A tryptophan, the only one in its chain, sits in a loop at the heart of this site on an ASCH domain-containing protein from Chloroflexota. Just before it runs a strand carrying basic and hydrophobic side chains. The binder is a nanobody, numbered sequentially rather than by an antibody scheme. All structures and binding effects here are computed, not measured.

Target sequence: MSRTKVLWVREPALQAILSGRKRVEVRVGYPNIRRLQRGDVLLLNERYPYRIRDIRVYPSHEALLAHEDPHTIAPHLRPEEVLPALRALYPPEKEALGVYALEIEPIEPSTNSQTDEATQ

Starting nanobody: QVQLVESGGGLVQAGASLRLSCAASGSSDLDLVTEMGWYRQAPGKQRELVAAILARVPLTNYADSVKGRFTISRDRAKNMVYLQMNSLKPEDTAVYYCNFELNRPGESEESWGQGTQVTVSS

Here is the predicted structure of the unmutated complex.
């Protein structure tokens, strides 16, 4: 069963997602996050539909960053800033909920959208 | 914090209708609500989604078992969510719970009501 859910992201992260540079959103395992499934649609900031391609769960932010590319998570930050930024949002006690890497992809409105994958 | 109170449950015959209501209160926290929904739990079973509606976008999700029979709706001015249940079947017997999800960047939470019993007899 595929669901559409709203997920709010901060503006720098949103711009990175829209540009195609950020492909992984990081959350902790609040109940609404744990209910997400591969194939669900995230309506980012109530406007931009993205499909969940994969969900990977880690025991900590450090474990997540050992396996995920920090440039796909927060390309707007310097690499050394990523862990502190995640910890500012989700203190260590929240890591006990599980650290979720939500890999997302845009939902194509038509076959004429050829330019969205041209950037690196 | 959002507080939820359900009403409208009861004992009915198969084929009947019921309308569940969920009243929400919580001042500025209500602005953070992104989704409202109804879940149900029958004895010995896991709580399952029945219907959900996005707070500010007219998109709904229904469990396959209730499609065409149940309708979720909302009244934003009164902070109310409704579940119209038509053509009720014995397998719809459960405690029905209202759920509001609140979300913003870096934060997430939810609220549940205490539940209202719906019993559908032969």
């Amino acid at each position: 069963m595929s669901r559409t859910k709203v997920l709010w992201v901060r503006e720098p992260a949103l711009q990175a997602i829209l540009s195609g540079r950020k492909r992984v959103e990081v959350r902790v395992g609040y109940p609404n996050i744990r209910r997400l499934q591969r194939g669900d649609v995230l309506l980012l900031n109530e406007r931009y539909p993205y499909r969940i391609r994969d969900i990977r769960v880690y025991p900590s932010h450090e474990a997540l960053l050992a396996h995920e590319d920090p440039h796909t998570i927060a390309p707007h930050l310097r690499p050394e800033e990523v862990l502190p930024a995640l910890r500012a949002l989700y203190p260590p006690e929240k890591e006990a909920l599980g650290v979720y890497a939500l890999e997302i992809e845009p939902i194509e409105p038509s076959t004429n959208s050829q330019t969205d994958e041209a950037t690196q | 914090q959002v507080q939820l109170v359900e009403s409208g449950g009861g004992l009915v015959q198969a084929g009947a209708s019921l309308r569940l209501s969920c009243a929400a209160s919580g001042s500025s926290d209500l602005d953070l609500v992104t989704e409202m929904g109804w879940y149900r739990q029958a004895p010995g079973k896991q709580r399952e989604l029945v219907a959900a509606i996005l707070a500010r976008v007219p998109l709904t999700n229904y469990a396959d078992s209730v499609k065409g029979r149940f309708t979720i709706s909302r009244d934003r001015a009164k902070n109310m969510v409704y579940l119209q249940m038509n053509s009720l079947k014995p397998e719809d017997t459960a405690v029905y719970y209202c759920n509001f999800e609140l979300n913003r960047p870096g934060e997430s939470e939810e609220s549940w009501g205490q539940g209202t019993q719906v019993t559908v007899s032969s």

In the starting model, the binder's Glu35, Glu101 and Glu110 form salt bridges with a basic patch made of the target's Arg3, Lys5 and Arg35. Binder Arg56 pairs with target Glu46, Thr34 and Leu54 rest on target Val6, and CDR3 reaches toward target Trp8 and Tyr30. Every change is made in the nanobody and judged against the reference, the best design so far, which is initially the starting sequence.

The first design combines Leu54 to Arg, Leu59 to Phe and Glu110 to Arg, and the modelled interaction gets much weaker. No reliable pose emerges, so only the old contacts can guide us. Arginine replaces both a hydrophobic partner of target Val6 and an acidic partner of target Arg35. Extra positive charge plausibly suits this basic surface poorly, though no single change can be blamed.

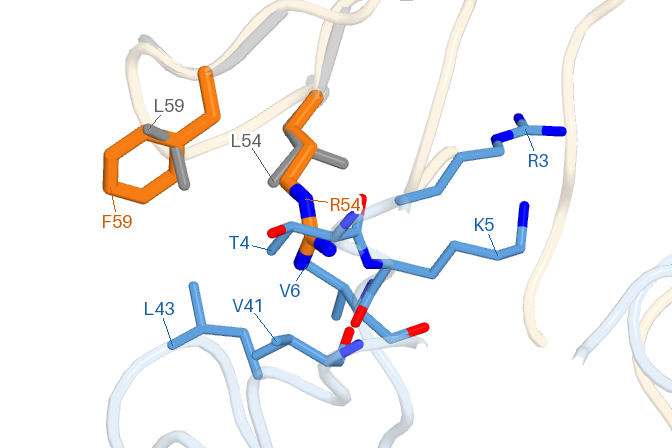
Leu54 to Arg and Leu59 to Phe, laid onto the earlier pose near target Thr4 and Val6, with old side chains gray, new ones orange and target residues blue. Dashes in these pictures mark polar contacts in a single prediction; the text follows the consensus of the predictions, so the two can differ.

Arg56 to Asp, in CDR2, is predicted to diminish binding. The salt bridge with target Glu46 gives way to neighbouring negative charges, and binder Thr34 comes off target Val6. Trading attraction for repulsion is the likely cause.

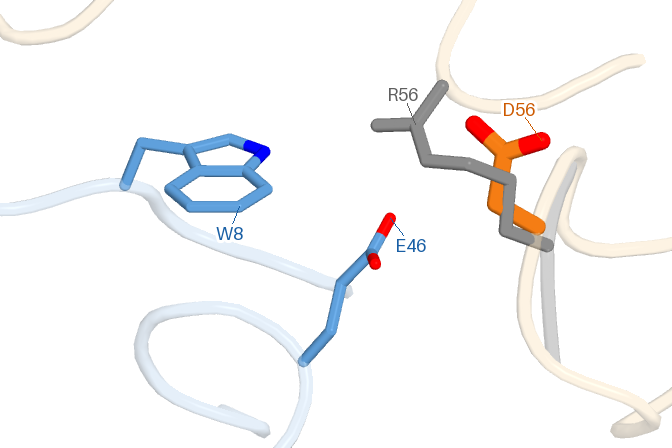
Arg56 to Asp, with target Trp8 and Glu46.

With Glu35 to Ile, in CDR1, the modelled interaction becomes far weaker. The glutamate bridged target Arg3 and Lys5, which an uncharged side chain cannot do, and the model no longer settles on a trustworthy pose. Since this is the only change, it suggests that the acid anchors the interface.

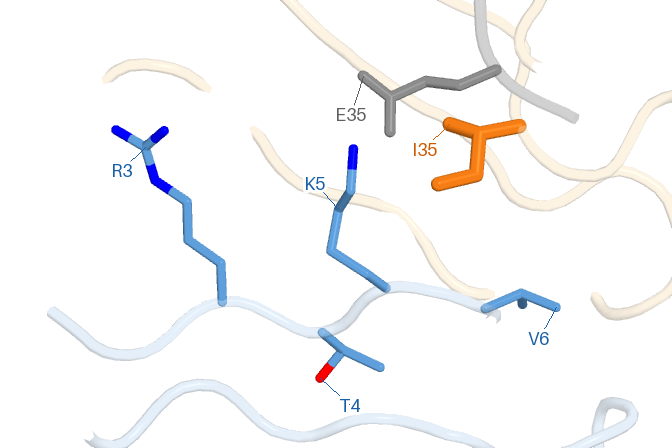
Glu35 to Ile, beside the target strand from Arg3 to Val6.

Together, Leu54 to Tyr, Asn103 to Thr and Ser108 to Leu weaken the modelled interaction. Tyr54 keeps target Val6 and adds a hydrogen bond to the Thr4 backbone, while Thr103 meets target Trp8. However, Leu108 gives up the serine's contact with target Tyr30 and its hydrogen bond to Asn32, lying against Asn32 and Ile33 instead. Binder Leu49 also leaves target Arg3. New contacts need not repay lost ones.

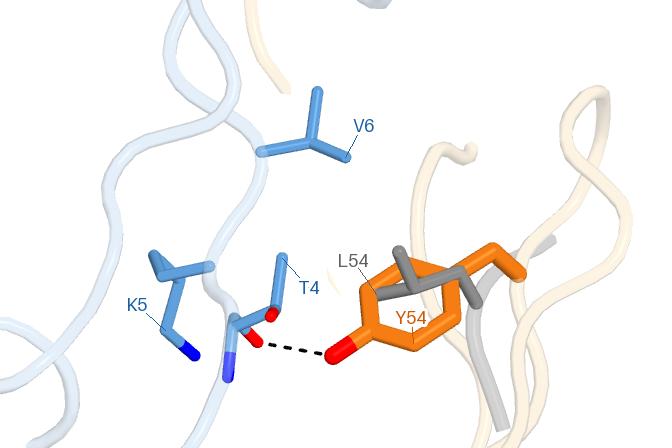
Leu54 to Tyr, with target Thr4, Lys5 and Val6.

Leu59 to Val, in CDR2, is predicted to boost binding. The leucine only grazed target Thr4, whereas the valine sits against it, perhaps because a shorter, branched side chain fits the space better. This design becomes the reference.

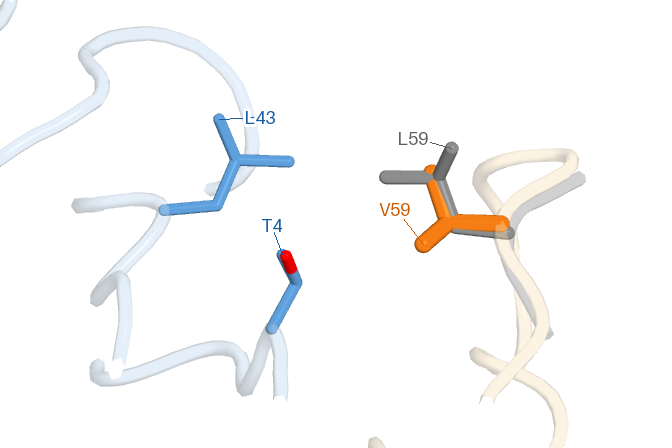
Leu59 to Val, with target Thr4 and Leu43.

Asp29 to Leu leaves predicted binding essentially unchanged. Neither side chain at this CDR1 position makes lasting contact with the target, and the change is not kept.

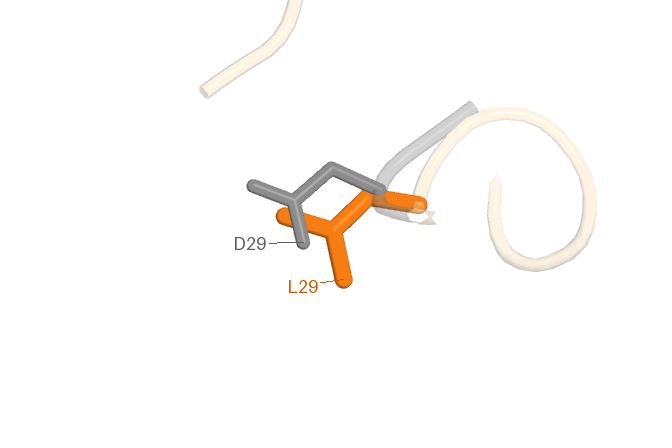
Asp29 to Leu, with no target residue near enough to draw.

When Asp29 to Leu is joined by Asn103 to Gln and Gly106 to Tyr, the modelled interaction gets much stronger. Asn103 only brushed the target, but glutamine, one methylene longer, hydrogen-bonds to the backbone of target Val6 and Trp8 and lies against the tryptophan. Tyr106 puts a ring against target Arg10, Leu89 and Tyr90, where glycine offered almost nothing. Leu29 still has no partner and was neutral alone, so the gain probably comes from CDR3, although its two changes cannot be separated. All three are carried into the new reference.

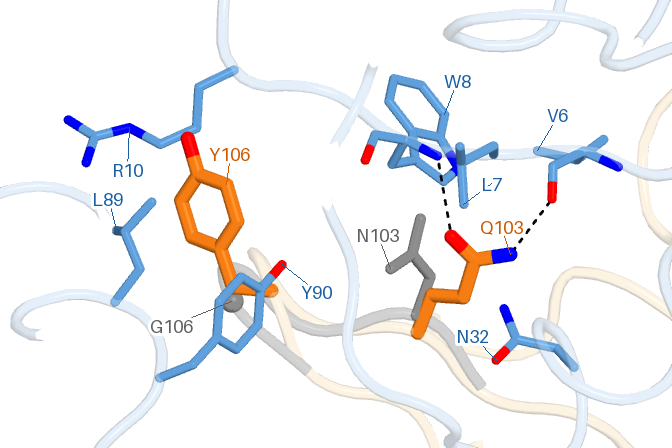
Asn103 to Gln and Gly106 to Tyr, with target Val6, Trp8, Arg10, Leu89 and Tyr90.

Thr34 to Phe, Glu35 to Tyr and Leu54 to Thr are predicted to diminish binding sharply. Phe34 spreads over target Val6, Trp8 and Glu46, and Thr54 still reaches Val6. Tyr35, though, merely leans on target Lys5, with no salt bridges. The hydrogen bonds that the reference makes from framework Tyr39 to target Arg3 and Arg35 also vanish. As with Ile35, losing the acid is a plausible cause.

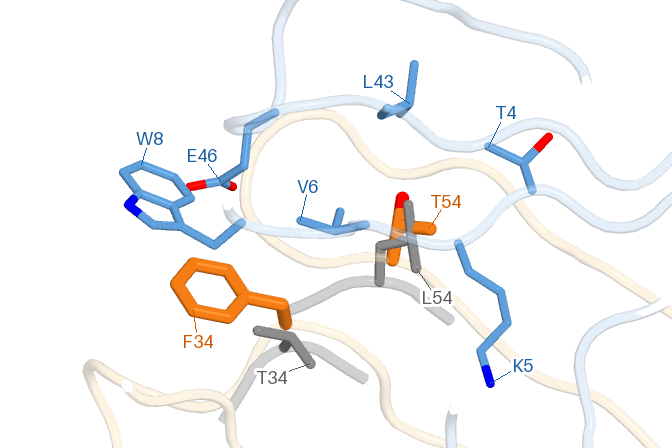
Leu54 to Thr and Thr34 to Phe, with target Thr4, Val6, Trp8 and Glu46.

A design with Thr34 to Gly, Leu54 to Phe and Arg56 to Lys gives a much weaker modelled interaction. Phe54 stays on target Val6, but Gly34 has no side chain to join it. Lys56 hardly reaches target Glu46, which hints that charge alone may not replace arginine's length and broad guanidinium group. Binder Glu35 and Tyr39 also lose their bonds to target Arg3.

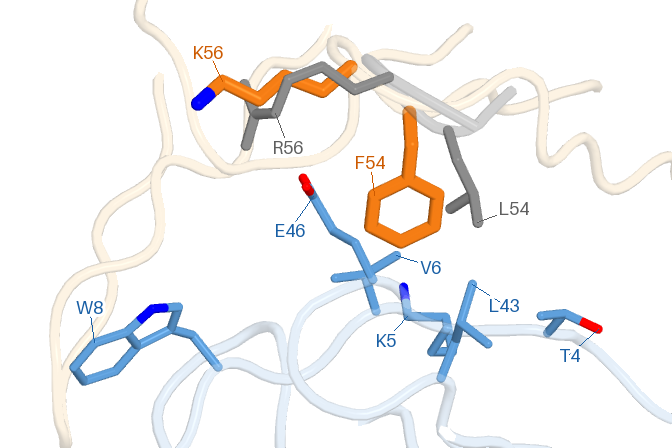
Leu54 to Phe and Arg56 to Lys, with target Lys5, Val6 and Glu46.

Combining Val59 to Lys, Gln103 to Asp and Ser108 to Asp greatly diminishes predicted binding. The nanobody shifts, and Lys59 leaves target Thr4. Asp103 finds a salt bridge with target Arg27 but gives up the Val6 backbone bond and the packing on Trp8. Asp108 touches target Asn32 without the serine's hydrogen bond. The new charge pair apparently cannot offset these losses.

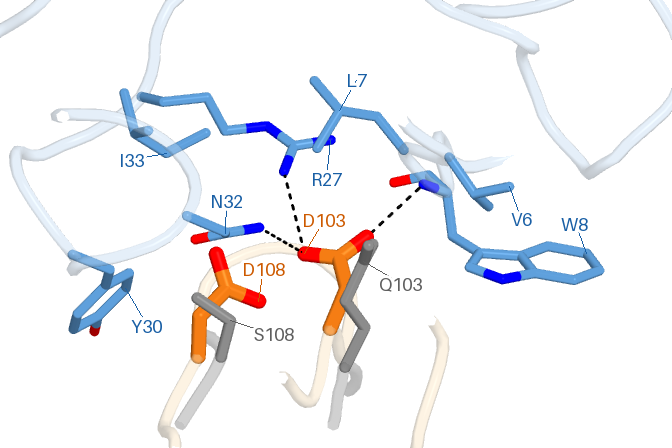
Gln103 to Asp and Ser108 to Asp, with target Trp8, Arg27, Tyr30 and Asn32.

Ala52 to Tyr, in CDR2, makes little difference to the modelled interaction. Alanine scarcely met the target, whereas the tyrosine covers target Arg3 and Lys5 and bonds to the Thr4 backbone. The pose moves, however, and binder Glu35 and Tyr39 lose their bonds to Arg3, as does binder Asn61 to Thr4. Gains and losses seem to cancel, and the reference keeps Ala52.

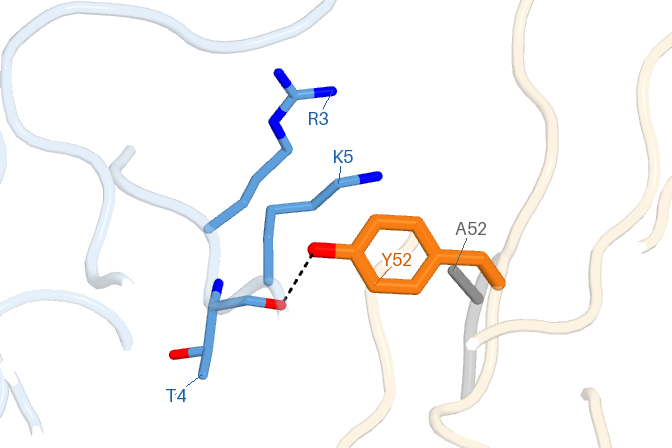
Ala52 to Tyr, with target Arg3, Thr4 and Lys5.

The modelled interaction weakens with Leu54 to Phe, Val57 to Trp and Asn61 to Ser. Phe54 contacts target Thr4 and Val6, but Trp57, despite its size, loses the valine's fit against target Leu43 and Glu46. Ser61, shorter than asparagine, drops the hydrogen bond to the target's Thr4 backbone and nearly loses Arg3. Binder Val59 also parts from Thr4, suggesting that CDR2 sits less snugly.

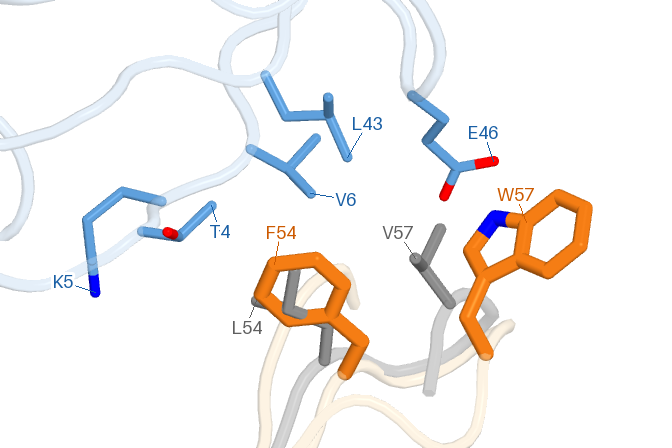
Leu54 to Phe and Val57 to Trp, with target Thr4, Val6, Leu43 and Glu46.

Val57 to Phe alone leaves predicted binding about level. The ring takes over the valine's contacts with target Leu43 and Glu46, while hydrogen bonds from binder Tyr39 to target Arg3 and from Asn61 to target Thr4 lapse. The extra bulk seems tolerated but unrewarded, and Val57 stays.

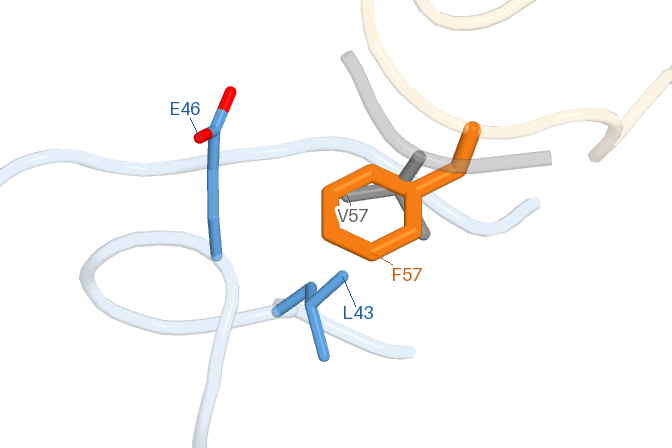
Val57 to Phe, with target Leu43 and Glu46.

Glu35 to Asn, Tyr106 to Phe and Glu110 to Lys make the modelled interaction far weaker. There is no dependable pose to inspect. Phe106 lacks only a hydroxyl, whereas the other changes neutralize one acid and reverse another facing the target's basic patch. Charge is the likelier explanation, but the effect of Phe106 remains unknown.

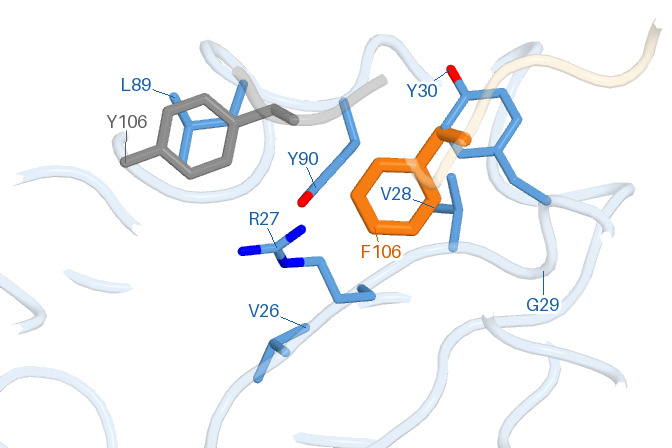
Tyr106 to Phe, laid onto the earlier pose near target Arg27, Tyr30, Leu89 and Tyr90.

Predicted binding is heavily diminished by Arg56 to Glu, Val59 to Asn and Gln103 to Val. Glu56 lies against target Glu46 with no salt bridge, and binder Val57 loses its contacts. Asn59 only skims target Thr4. Val103 still touches target Trp8, but has no amide to bond with the backbone there. Each change removes something, so the cost may be shared.

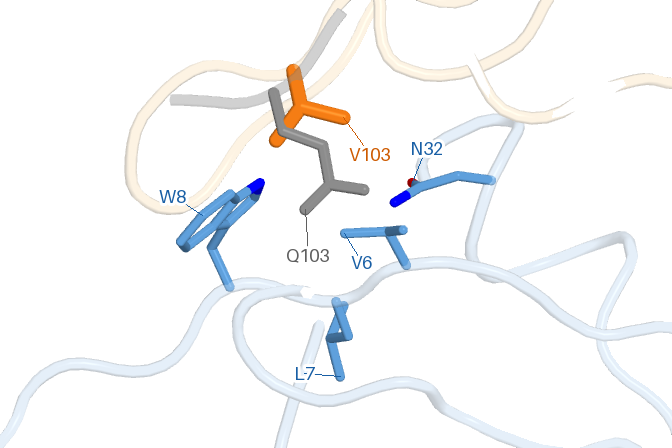
Gln103 to Val, with target Val6, Leu7, Trp8 and Asn32.

Arg56 to Glu, this time with Glu101 to Asp and Tyr106 to Asn, leaves the modelled interaction much weaker. The bridge to target Glu46 and binder Val57's contacts disappear again. The shorter Asp101 holds target Lys5 and bonds to Asn32 but no longer bridges to Arg35. Asn106 stays on target Leu89 and hydrogen-bonds to Arg10 and Tyr90, so the lost salt bridges look the more probable cause.

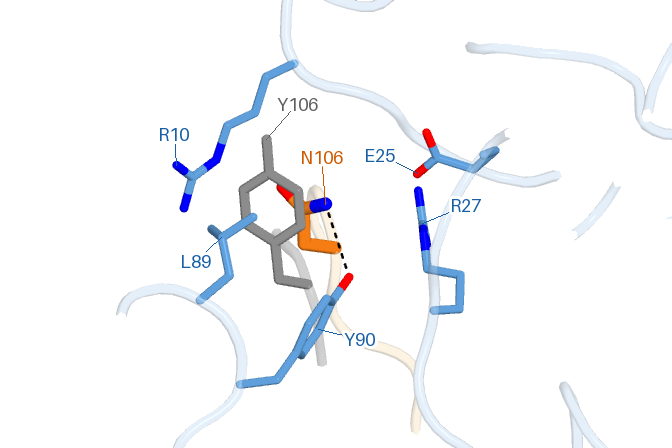
Tyr106 to Asn, with target Arg10, Leu89 and Tyr90.

For Glu35 to Asn, Val57 to Arg and Glu101 to Gln, the prediction is greatly diminished binding. Asn35 and Arg57 find backbone hydrogen bonds, to target Val6 and Glu46 respectively. Yet the salt bridges from binder positions 35 and 101 to target Arg3, Lys5 and Arg35 are gone, and Gln101 is barely in contact. Amides resemble acids in shape, but this patch appears to need the charge.

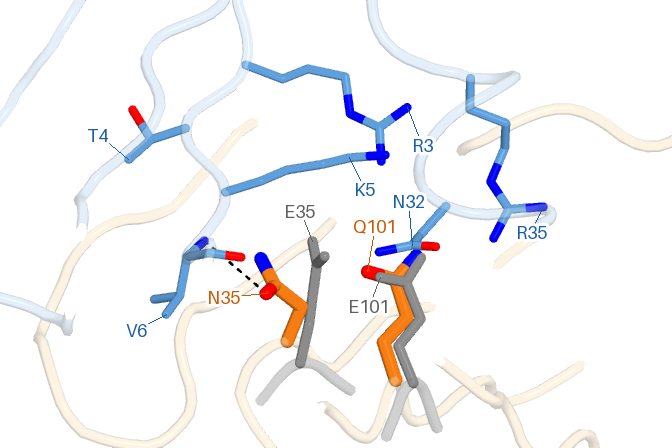
Glu101 to Gln and Glu35 to Asn, with target Arg3, Lys5, Val6 and Arg35.

Leu54 to Phe, Gln103 to Asp and Tyr106 to Gly produce a weaker modelled interaction. Phe54 lies along target Thr4, Lys5 and Val6, and Asp103 again trades the Val6 bond and Trp8 packing for contacts that include Arg27. Gly106 makes a backbone hydrogen bond to target Tyr30 but vacates Arg10, Leu89 and Tyr90. This is consistent with Gln103 and Tyr106 being useful, without showing which matters more.

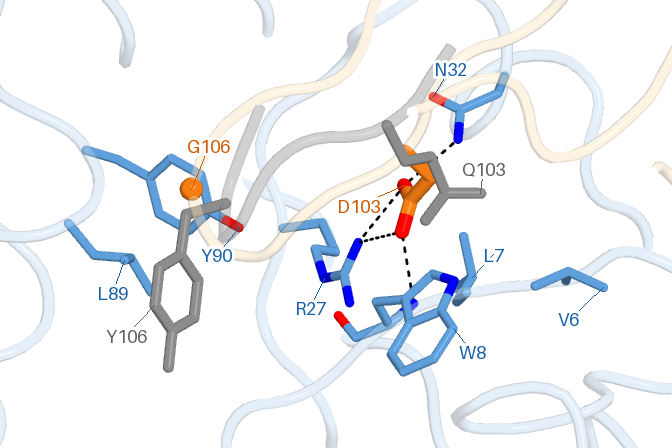
Gln103 to Asp and Tyr106 to Gly, with target Trp8, Arg27, Leu89 and Tyr90.

The best design overall carries Asp29 to Leu, Leu59 to Val, Asn103 to Gln and Gly106 to Tyr. Its interface is modelled with confidence, and it is predicted to bind much more strongly than the starting nanobody.

Final sequence: QVQLVESGGGLVQAGASLRLSCAASGSSLLDLVTEMGWYRQAPGKQRELVAAILARVPVTNYADSVKGRFTISRDRAKNMVYLQMNSLKPEDTAVYYCNFELQRPYESEESWGQGTQVTVSS

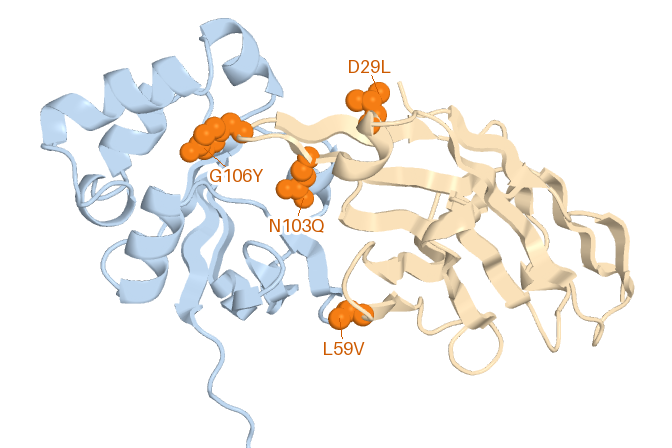
The final complex, with the target pale blue, the binder pale orange and side chains that differ from the start as orange spheres.

The predictions favor a binder that meets the target's Arg3, Lys5 and Arg35 with glutamates at positions 35, 101 and 110, supported by Tyr39, and meets target Glu46 with arginine at 56. Along the target strand they favor modest side chains: Thr34 and Leu54 on Val6, Val57 on Leu43, and Val59 and Asn61 on Thr4. In CDR3 they favor glutamine at 103 for the backbone around target Trp8, tyrosine at 106 for target Arg10, Leu89 and Tyr90, and serine at 108 for target Tyr30 and Asn32. The evidence is cleanest for Glu35, Arg56 and Val59, each tested through a single change; the other preferences rest on combined changes and modelled contacts. The models argue against neutralizing or reversing the binder's interface glutamates and against placing an acid opposite target Glu46, and they show no reward for extra bulk at binder positions 52 or 57.